Researcher: A lysine projects from a strand of bacterial pyridoxamine 5'-phosphate oxidase, bringing a positive charge to a site lined with aromatic side chains.

The target is: METPRDPTASNYEHAGKGLRRSDLDPDPIRQFGNWFTAAIEAGVRDVNAMSLATAGRDARPSVRIVLVKGFDQDGFIFFTNYESEKGKHLEANPYAALAFYWIELDRQIRISGKVKKTSRKESQIYFHSRPVGSQLSAWASRQSEIIDARRVLDARMAEMTERFQNKPVPLPPHWGGYRLKPDTMEFWQGRLNRLHDRFRYTRQQDDSWRIDRLAP

The starting minibinder is: MEEVKKLKKKVLELIEELKKEVEKKGKSKNAIIQLDKLKEMVEKMNEKQFKKLVDFIVLRLIRVLLAIGDLTEEDIKKIEKKMKELREEIEKEK

A model of the two together, with the target as the first chain:
Amino acid sequence: METPRDPTASNYEHAGKGLRRSDLDPDPIRQFGNWFTAAIEAGVRDVNAMSLATAGRDARPSVRIVLVKGFDQDGFIFFTNYESEKGKHLEANPYAALAFYWIELDRQIRISGKVKKTSRKESQIYFHSRPVGSQLSAWASRQSEIIDARRVLDARMAEMTERFQNKPVPLPPHWGGYRLKPDTMEFWQGRLNRLHDRFRYTRQQDDSWRIDRLAP
Amino acid sequence: MEEVKKLKKKVLELIEELKKEVEKKGKSKNAIIQLDKLKEMVEKMNEKQFKKLVDFIVLRLIRVLLAIGDLTEEDIKKIEKKMKELREEIEKEK
């Protein structure tokens, strides 16, 4: 599009399309889904990679990259070792934040909310859908534990392989899913002129969503 | 002709079969919407994305099946087995 403005394209700006209030789905989960699909279509490499920020009782934040495994109207799902640092944080303080950065589209998404464990049934079905090697690895690795060398992991893997030889591998009690139920979701669209578009959805007491434009 | 392309086609066919089953049981419109959205995403994935997003695909299918309800423990075990076999086949193609 070579023209600064096209009446048939509504209020689009020439320096990129931007993000307008009228472009937003009233449901932020559907809005996220639309952007997720657009990121897939644009060839974003690790579209489901996200930063997960947690903090324990001391309020000191910690962050790491995890993979979102699913999302729906009830929130965002990831799986981890409940005894890891992030797991211990969430036990002490069930609030977390997520961030997606899709540099290819100059887009960011920020999500905050309360985290709960998924049902044991959901964790079990997902766990058993994984290859047996991955199931054994969940037993062998104590995520965030200090270990002397890689050979410790190899030994534990061999031990778990022998322990569960010719048996179904049970879901470890320390492994499972978390679901973050969003109370805010922010969509950020970069623009050439640096006055980027920012819109924040805030969950209301009746479970509706209020949408506000924010200054960049 | 590529093995990943063949596996992607198998996943798309599975989504359609599940969608028909949901329709036959007269279950939630939401489940149909989620399956349609998943199909769109899978169709748009390149080969590299498809391999990396297998967990996302499998979990979405599991959640649709759980939302249908009326599943016995035996039904769940059969589903677990099918999803594991699919994932293992995809892992072989990496």

Modeller: Every structure and outcome here comes from prediction, and real binding may differ. Each trial mutates the binder and is compared with the best design so far; contact partners are always the target's residues.

Researcher: What about glutamate in place of Asp55 and leucine in place of Phe56, in helix 3?

Modeller: The design ranks lower. Glu55 keeps the salt bridge to the target's Lys69 but loses the hydrogen bond to Tyr126. Leu56 reaches Phe36 and Lys69, but no longer Gly70 or Phe71. Either loss could matter.

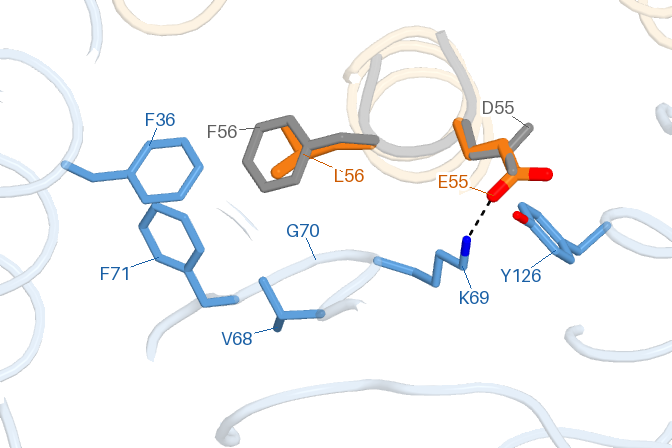
Leu56 and Glu55 near the target's Phe36, Lys69, Phe71 and Tyr126, with old side chains gray, new ones orange and target residues blue. Throughout, dashed lines are the polar contacts of just the one model drawn; the text follows the consensus of the predictions, so the two can differ.

Researcher: Tryptophan in place of Lys44, in helix 2, with valine in place of Asp55?

Modeller: Predicted binding is greatly reduced. The binder has no reliable placement, so new contacts are unknown. Neither replacement can form the old salt bridges, from Lys44 to the target's Glu41 and from Asp55 to Lys69.

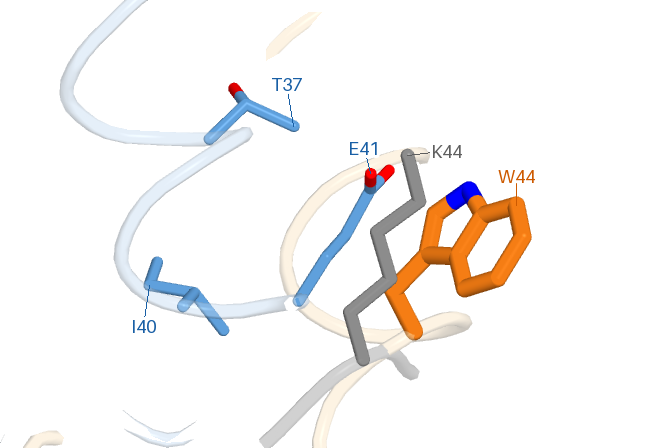
Tryptophan in place of Lys44, near the target's Thr37, Ile40 and Glu41.

Researcher: Methionine in place of Lys37, in helix 2, and glutamine in place of Lys84, in helix 4?

Modeller: That is a better predicted binder, and both mutations carry forward. Lys37 hardly reached the target, whereas hydrophobic Met37 rests against Gly33 and Phe71. Gln84 keeps the lysine's contact with Ser129 and adds hydrogen bonds to the backbone of Ser129 and Arg130. Both may contribute.

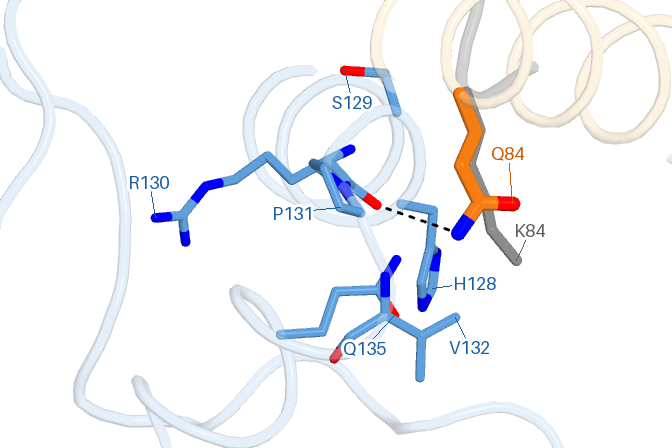
Glutamine in place of Lys84, near the target's Ser129, Arg130 and Pro131.

Researcher: Isoleucine in place of both Asp55 and Leu66, in helix 3?

Modeller: It underperforms badly in silico. Ile55 touches the target's Tyr126 but offers no salt bridge or hydrogen bond. Leu66 lay against Lys121 and Ile125, while Ile66 only grazes Ile125. Polar pairing and packing probably both suffer.

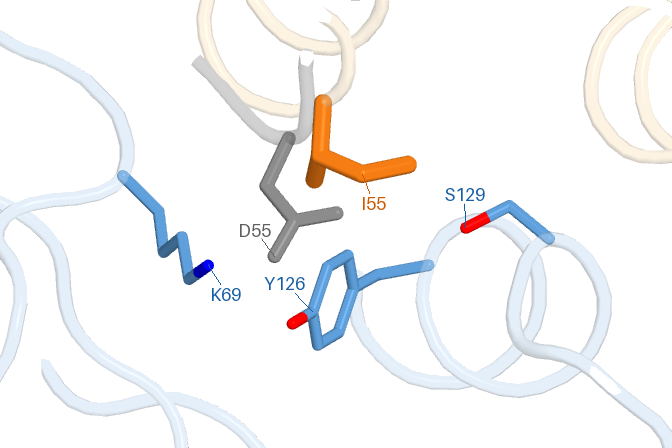
Isoleucine in place of Asp55, near the target's Lys69 and Tyr126.

Researcher: Glutamate in place of Gln49 and serine in place of Arg63, also in helix 3?

Modeller: Predicted binding is essentially unchanged. Glu49 loses hydrogen bonds to the target's Ile40 and Val44 backbone. Ser63 trades salt bridges with Asp72 and Glu122 for a hydrogen bond to Glu122. Removing a positive charge near Arg179 may compensate.

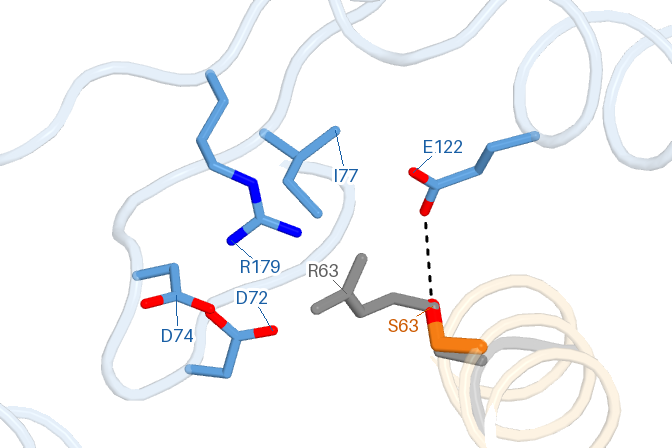
Serine in place of Arg63, near the target's Asp72, Glu122 and Arg179.

Researcher: Glutamine in place of Asp55 and threonine in place of Gln84?

Modeller: The design ranks about level. Gln55 gives up the salt bridge but still hydrogen-bonds to the target's Tyr126, and touches Arg130. Thr84 bonds to the backbone of His128 instead of Ser129 and Arg130. A neutral polar residue seems tolerable at 55.

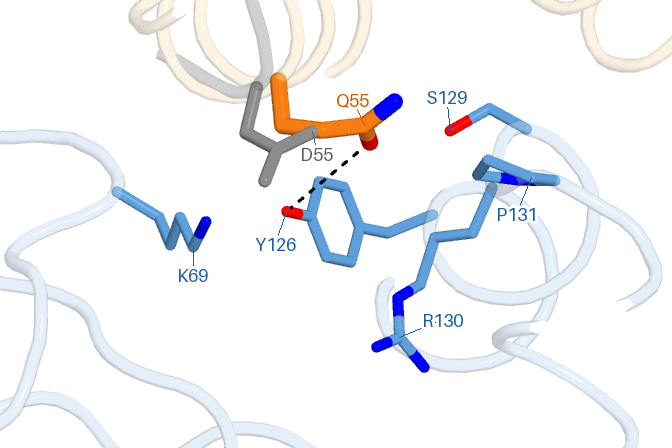
Glutamine in place of Asp55, near the target's Lys69, Tyr126 and Arg130.

Researcher: Phenylalanine in place of Gln49, with glutamate in place of Asp55?

Modeller: This is expected to be a much weaker binder. Glu55 preserves the aspartate's contacts. Phe49 spreads across the target's Ile40, Gly43, Val44 and Val47 without hydrogen bonds, and the binder's Gln84 loses its backbone bonds. Glu49 also lacked the hydrogen bonds, so the ring's bulk may be what disturbs the fit.

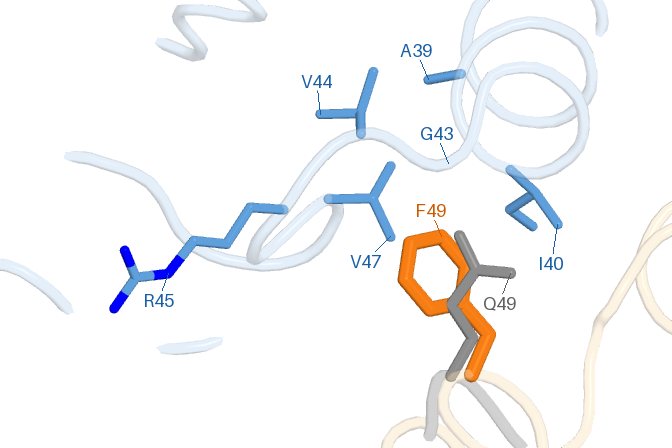
Phenylalanine in place of Gln49, near the target's Ile40, Gly43, Val44 and Val47.

Researcher: Tyrosine in place of Asp55 and valine in place of Ile62, in helix 3?

Modeller: It is a poorer predicted binder. Tyr55 leaves the target's Lys69 and Tyr126 for Ser129 and Arg130. The shorter Val62 retains Ile125 but misses Tyr126. Both positions abandon that ring, which may explain the drop.

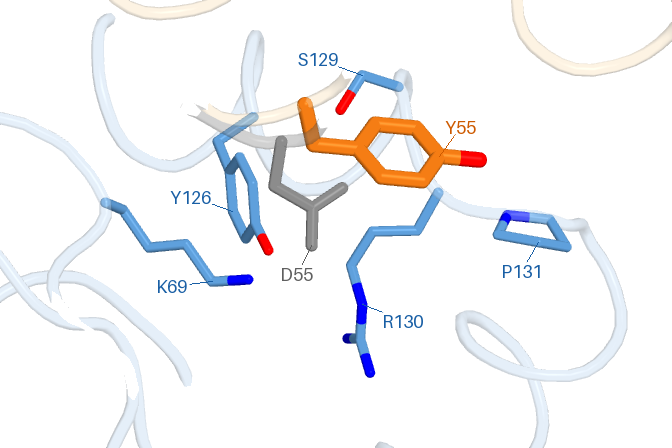
Tyrosine in place of Asp55, near the target's Lys69, Tyr126, Ser129 and Arg130.

Researcher: Glutamate in place of Leu53, in helix 3, and tryptophan in place of Ile62?

Modeller: The design ranks far lower, with no dependable binding arrangement. Leu53 lay against the target's Ile40 and Asn48, and Ile62 against Ile125 and Tyr126. A charge at the former or a large ring at the latter could spoil that packing.

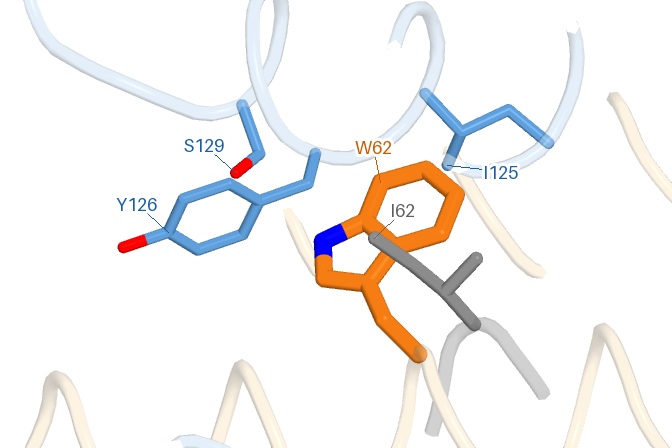
Tryptophan in place of Ile62, near the target's Ile125 and Tyr126.

Researcher: Leucine in place of Arg60, in helix 3, with threonine in place of Gln84?

Modeller: Predicted binding holds steady. Arg60 hydrogen-bonded to the target's Phe71 backbone, while Leu60 finds no lasting partner. Thr84 again bonds to His128, as the binder's Glu80 now does, perhaps offsetting the losses.

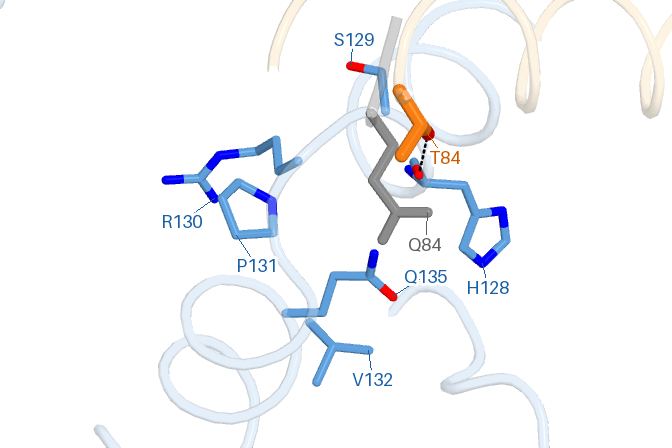
Threonine in place of Gln84, near the target's His128, Ser129 and Arg130.

Researcher: Glycine in place of Leu53 and leucine in place of Phe56?

Modeller: It performs about equally in silico. Gly53 loses the leucine's packing. Leu56 leaves the target's Phe36 but touches Phe71 and forms a backbone hydrogen bond with Lys69. New contacts from the binder's Gln49, Lys52 and Ile62 suggest a compensating shift.

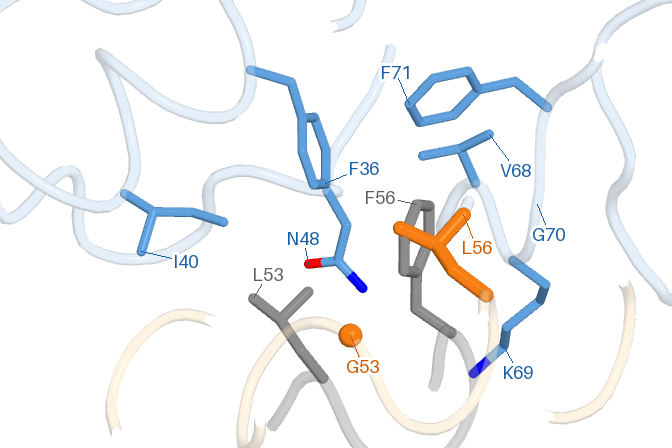
Leu56 and Gly53 near the target's Phe36, Ile40, Asn48, Lys69 and Phe71.

Researcher: Valine in place of Asn30, in helix 2, and alanine in place of Arg87, in helix 4?

Modeller: The ranking hardly moves. Asn30 only brushed the target's Gln73, and Val30 has no stable contact. Arg87 touched Tyr126 and Ser129 through Pro131, while Ala87 keeps only Pro131. Relief from repulsion by Arg130 may balance that.

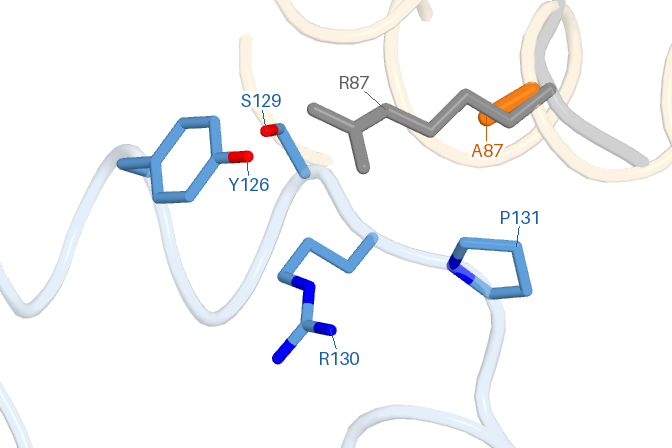
Alanine in place of Arg87, near the target's Ser129, Arg130 and Pro131.

Researcher: Arginine in place of Asp55 and lysine in place of Arg60?

Modeller: Predicted binding is sharply reduced. Lys60 preserves the bond to the target's Phe71 backbone. Arg55 replaces a salt bridge with a positive charge beside Lys69 and Arg130, making repulsion the likelier cause.

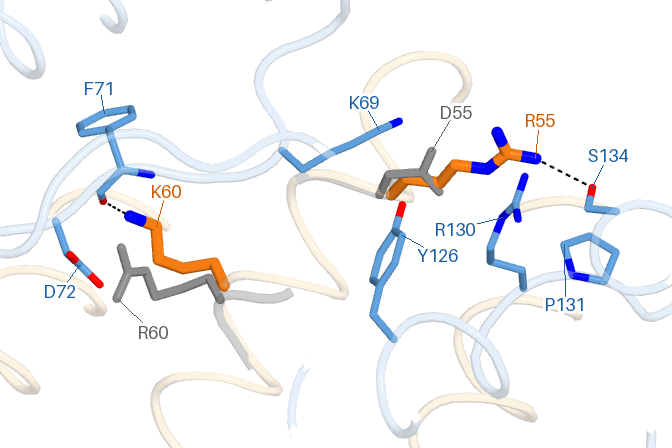
Arg55 and Lys60 near the target's Lys69, Phe71, Tyr126 and Arg130.

Researcher: Histidine in place of Leu59, in helix 3, and glutamate in place of Arg87?

Modeller: This outperforms the best design so far in silico, and both mutations stay. His59 retains the leucine's packing on the target's Lys69, Ile77, Phe79 and Tyr126, adding hydrogen bonds to Glu122 and the Lys69 backbone. Glu87 turns repulsion from Arg130 into a salt bridge. The binder's Asp55 also pairs with Arg130, though it loses its Tyr126 hydrogen bond. Either mutation could drive the gain.

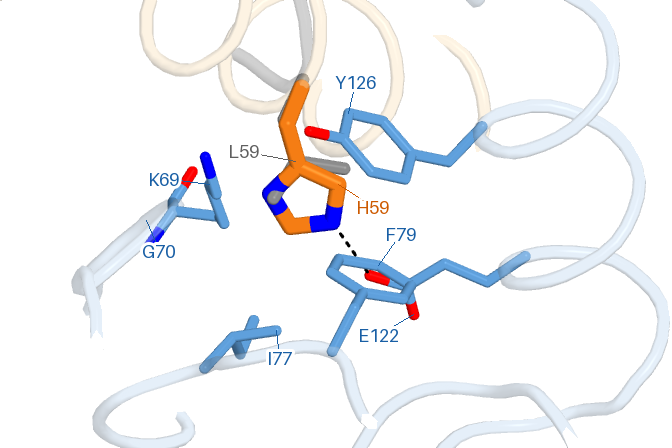
Histidine in place of Leu59, near the target's Lys69, Ile77, Phe79, Glu122 and Tyr126.

Researcher: Glutamate in place of Asn30 and glutamine in place of Arg60?

Modeller: Predicted binding is improved, and both are kept. Glu30 makes fuller contact with the target's Gln73. Arg60 by now only touches Gly70; Gln60 keeps that and restores the hydrogen bond to the Phe71 backbone. These small additions plausibly help together.

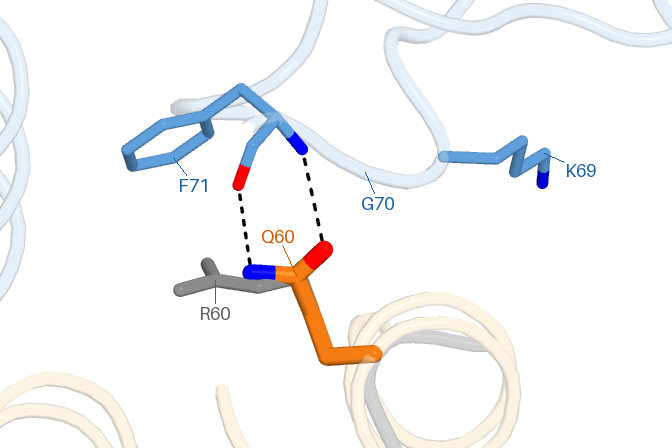
Glutamine in place of Arg60, near the target's Gly70 and Phe71.

Researcher: Phenylalanine in place of Leu53 and asparagine in place of Gln60?

Modeller: That is expected to be a weaker binder. Phe53 touches the target's Val47 and Asn48, just as leucine does. The shorter Asn60 bonds to the Lys69 backbone instead of Phe71. The binder's Glu30, Met37 and Asp55 each lose a contact, suggesting a less favorable seating.

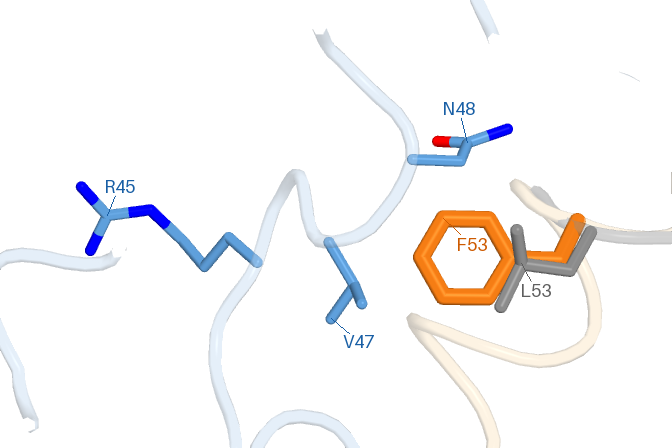
Phenylalanine in place of Leu53, near the target's Val47 and Asn48.

Researcher: Which design is best overall?

Modeller: The one carrying Glu30, Met37, His59, Gln60, Gln84 and Glu87. It ranks far above the start, with a confidently predicted interface, although the Glu87 salt bridge is absent from the final structure.

Its sequence is: MEEVKKLKKKVLELIEELKKEVEKKGKSKEAIIQLDMLKEMVEKMNEKQFKKLVDFIVHQLIRVLLAIGDLTEEDIKKIEKKMQELEEEIEKEK

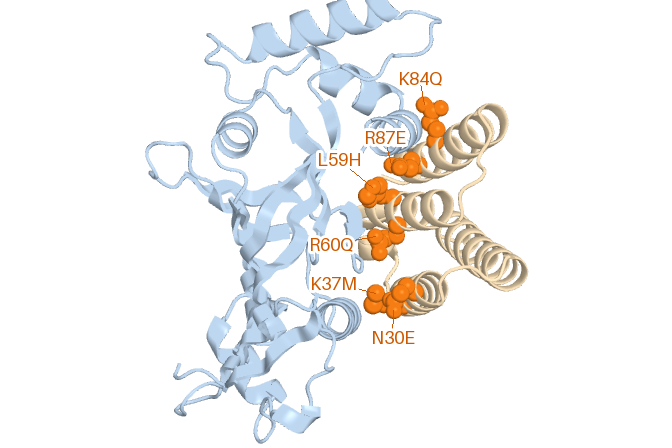
The final complex, with the target pale blue, the binder pale orange and side chains that differ from the start as orange spheres.

Researcher: So what does this target want from a binder?

Modeller: The predictions favor a central helix 3 combining packing with polar bonds. That means aspartate at 55 facing the target's Lys69 and Arg130, histidine at 59 reaching Glu122, and glutamine at 60 bonding to the strand's backbone. Hydrophobic residues at 37, 41 and 56 cover Phe36 and Phe71, while the binder's Ile62 and Leu66 cover Ile125. In helix 4, a neutral polar residue at 84 and an acidic one at 87 suit the region around Arg130.

They disfavor positive or hydrophobic residues at 55, large rings at 49 and 62, and shortening Ile62 or Gln60. Since the mutations come in pairs, these single-position preferences remain inferences.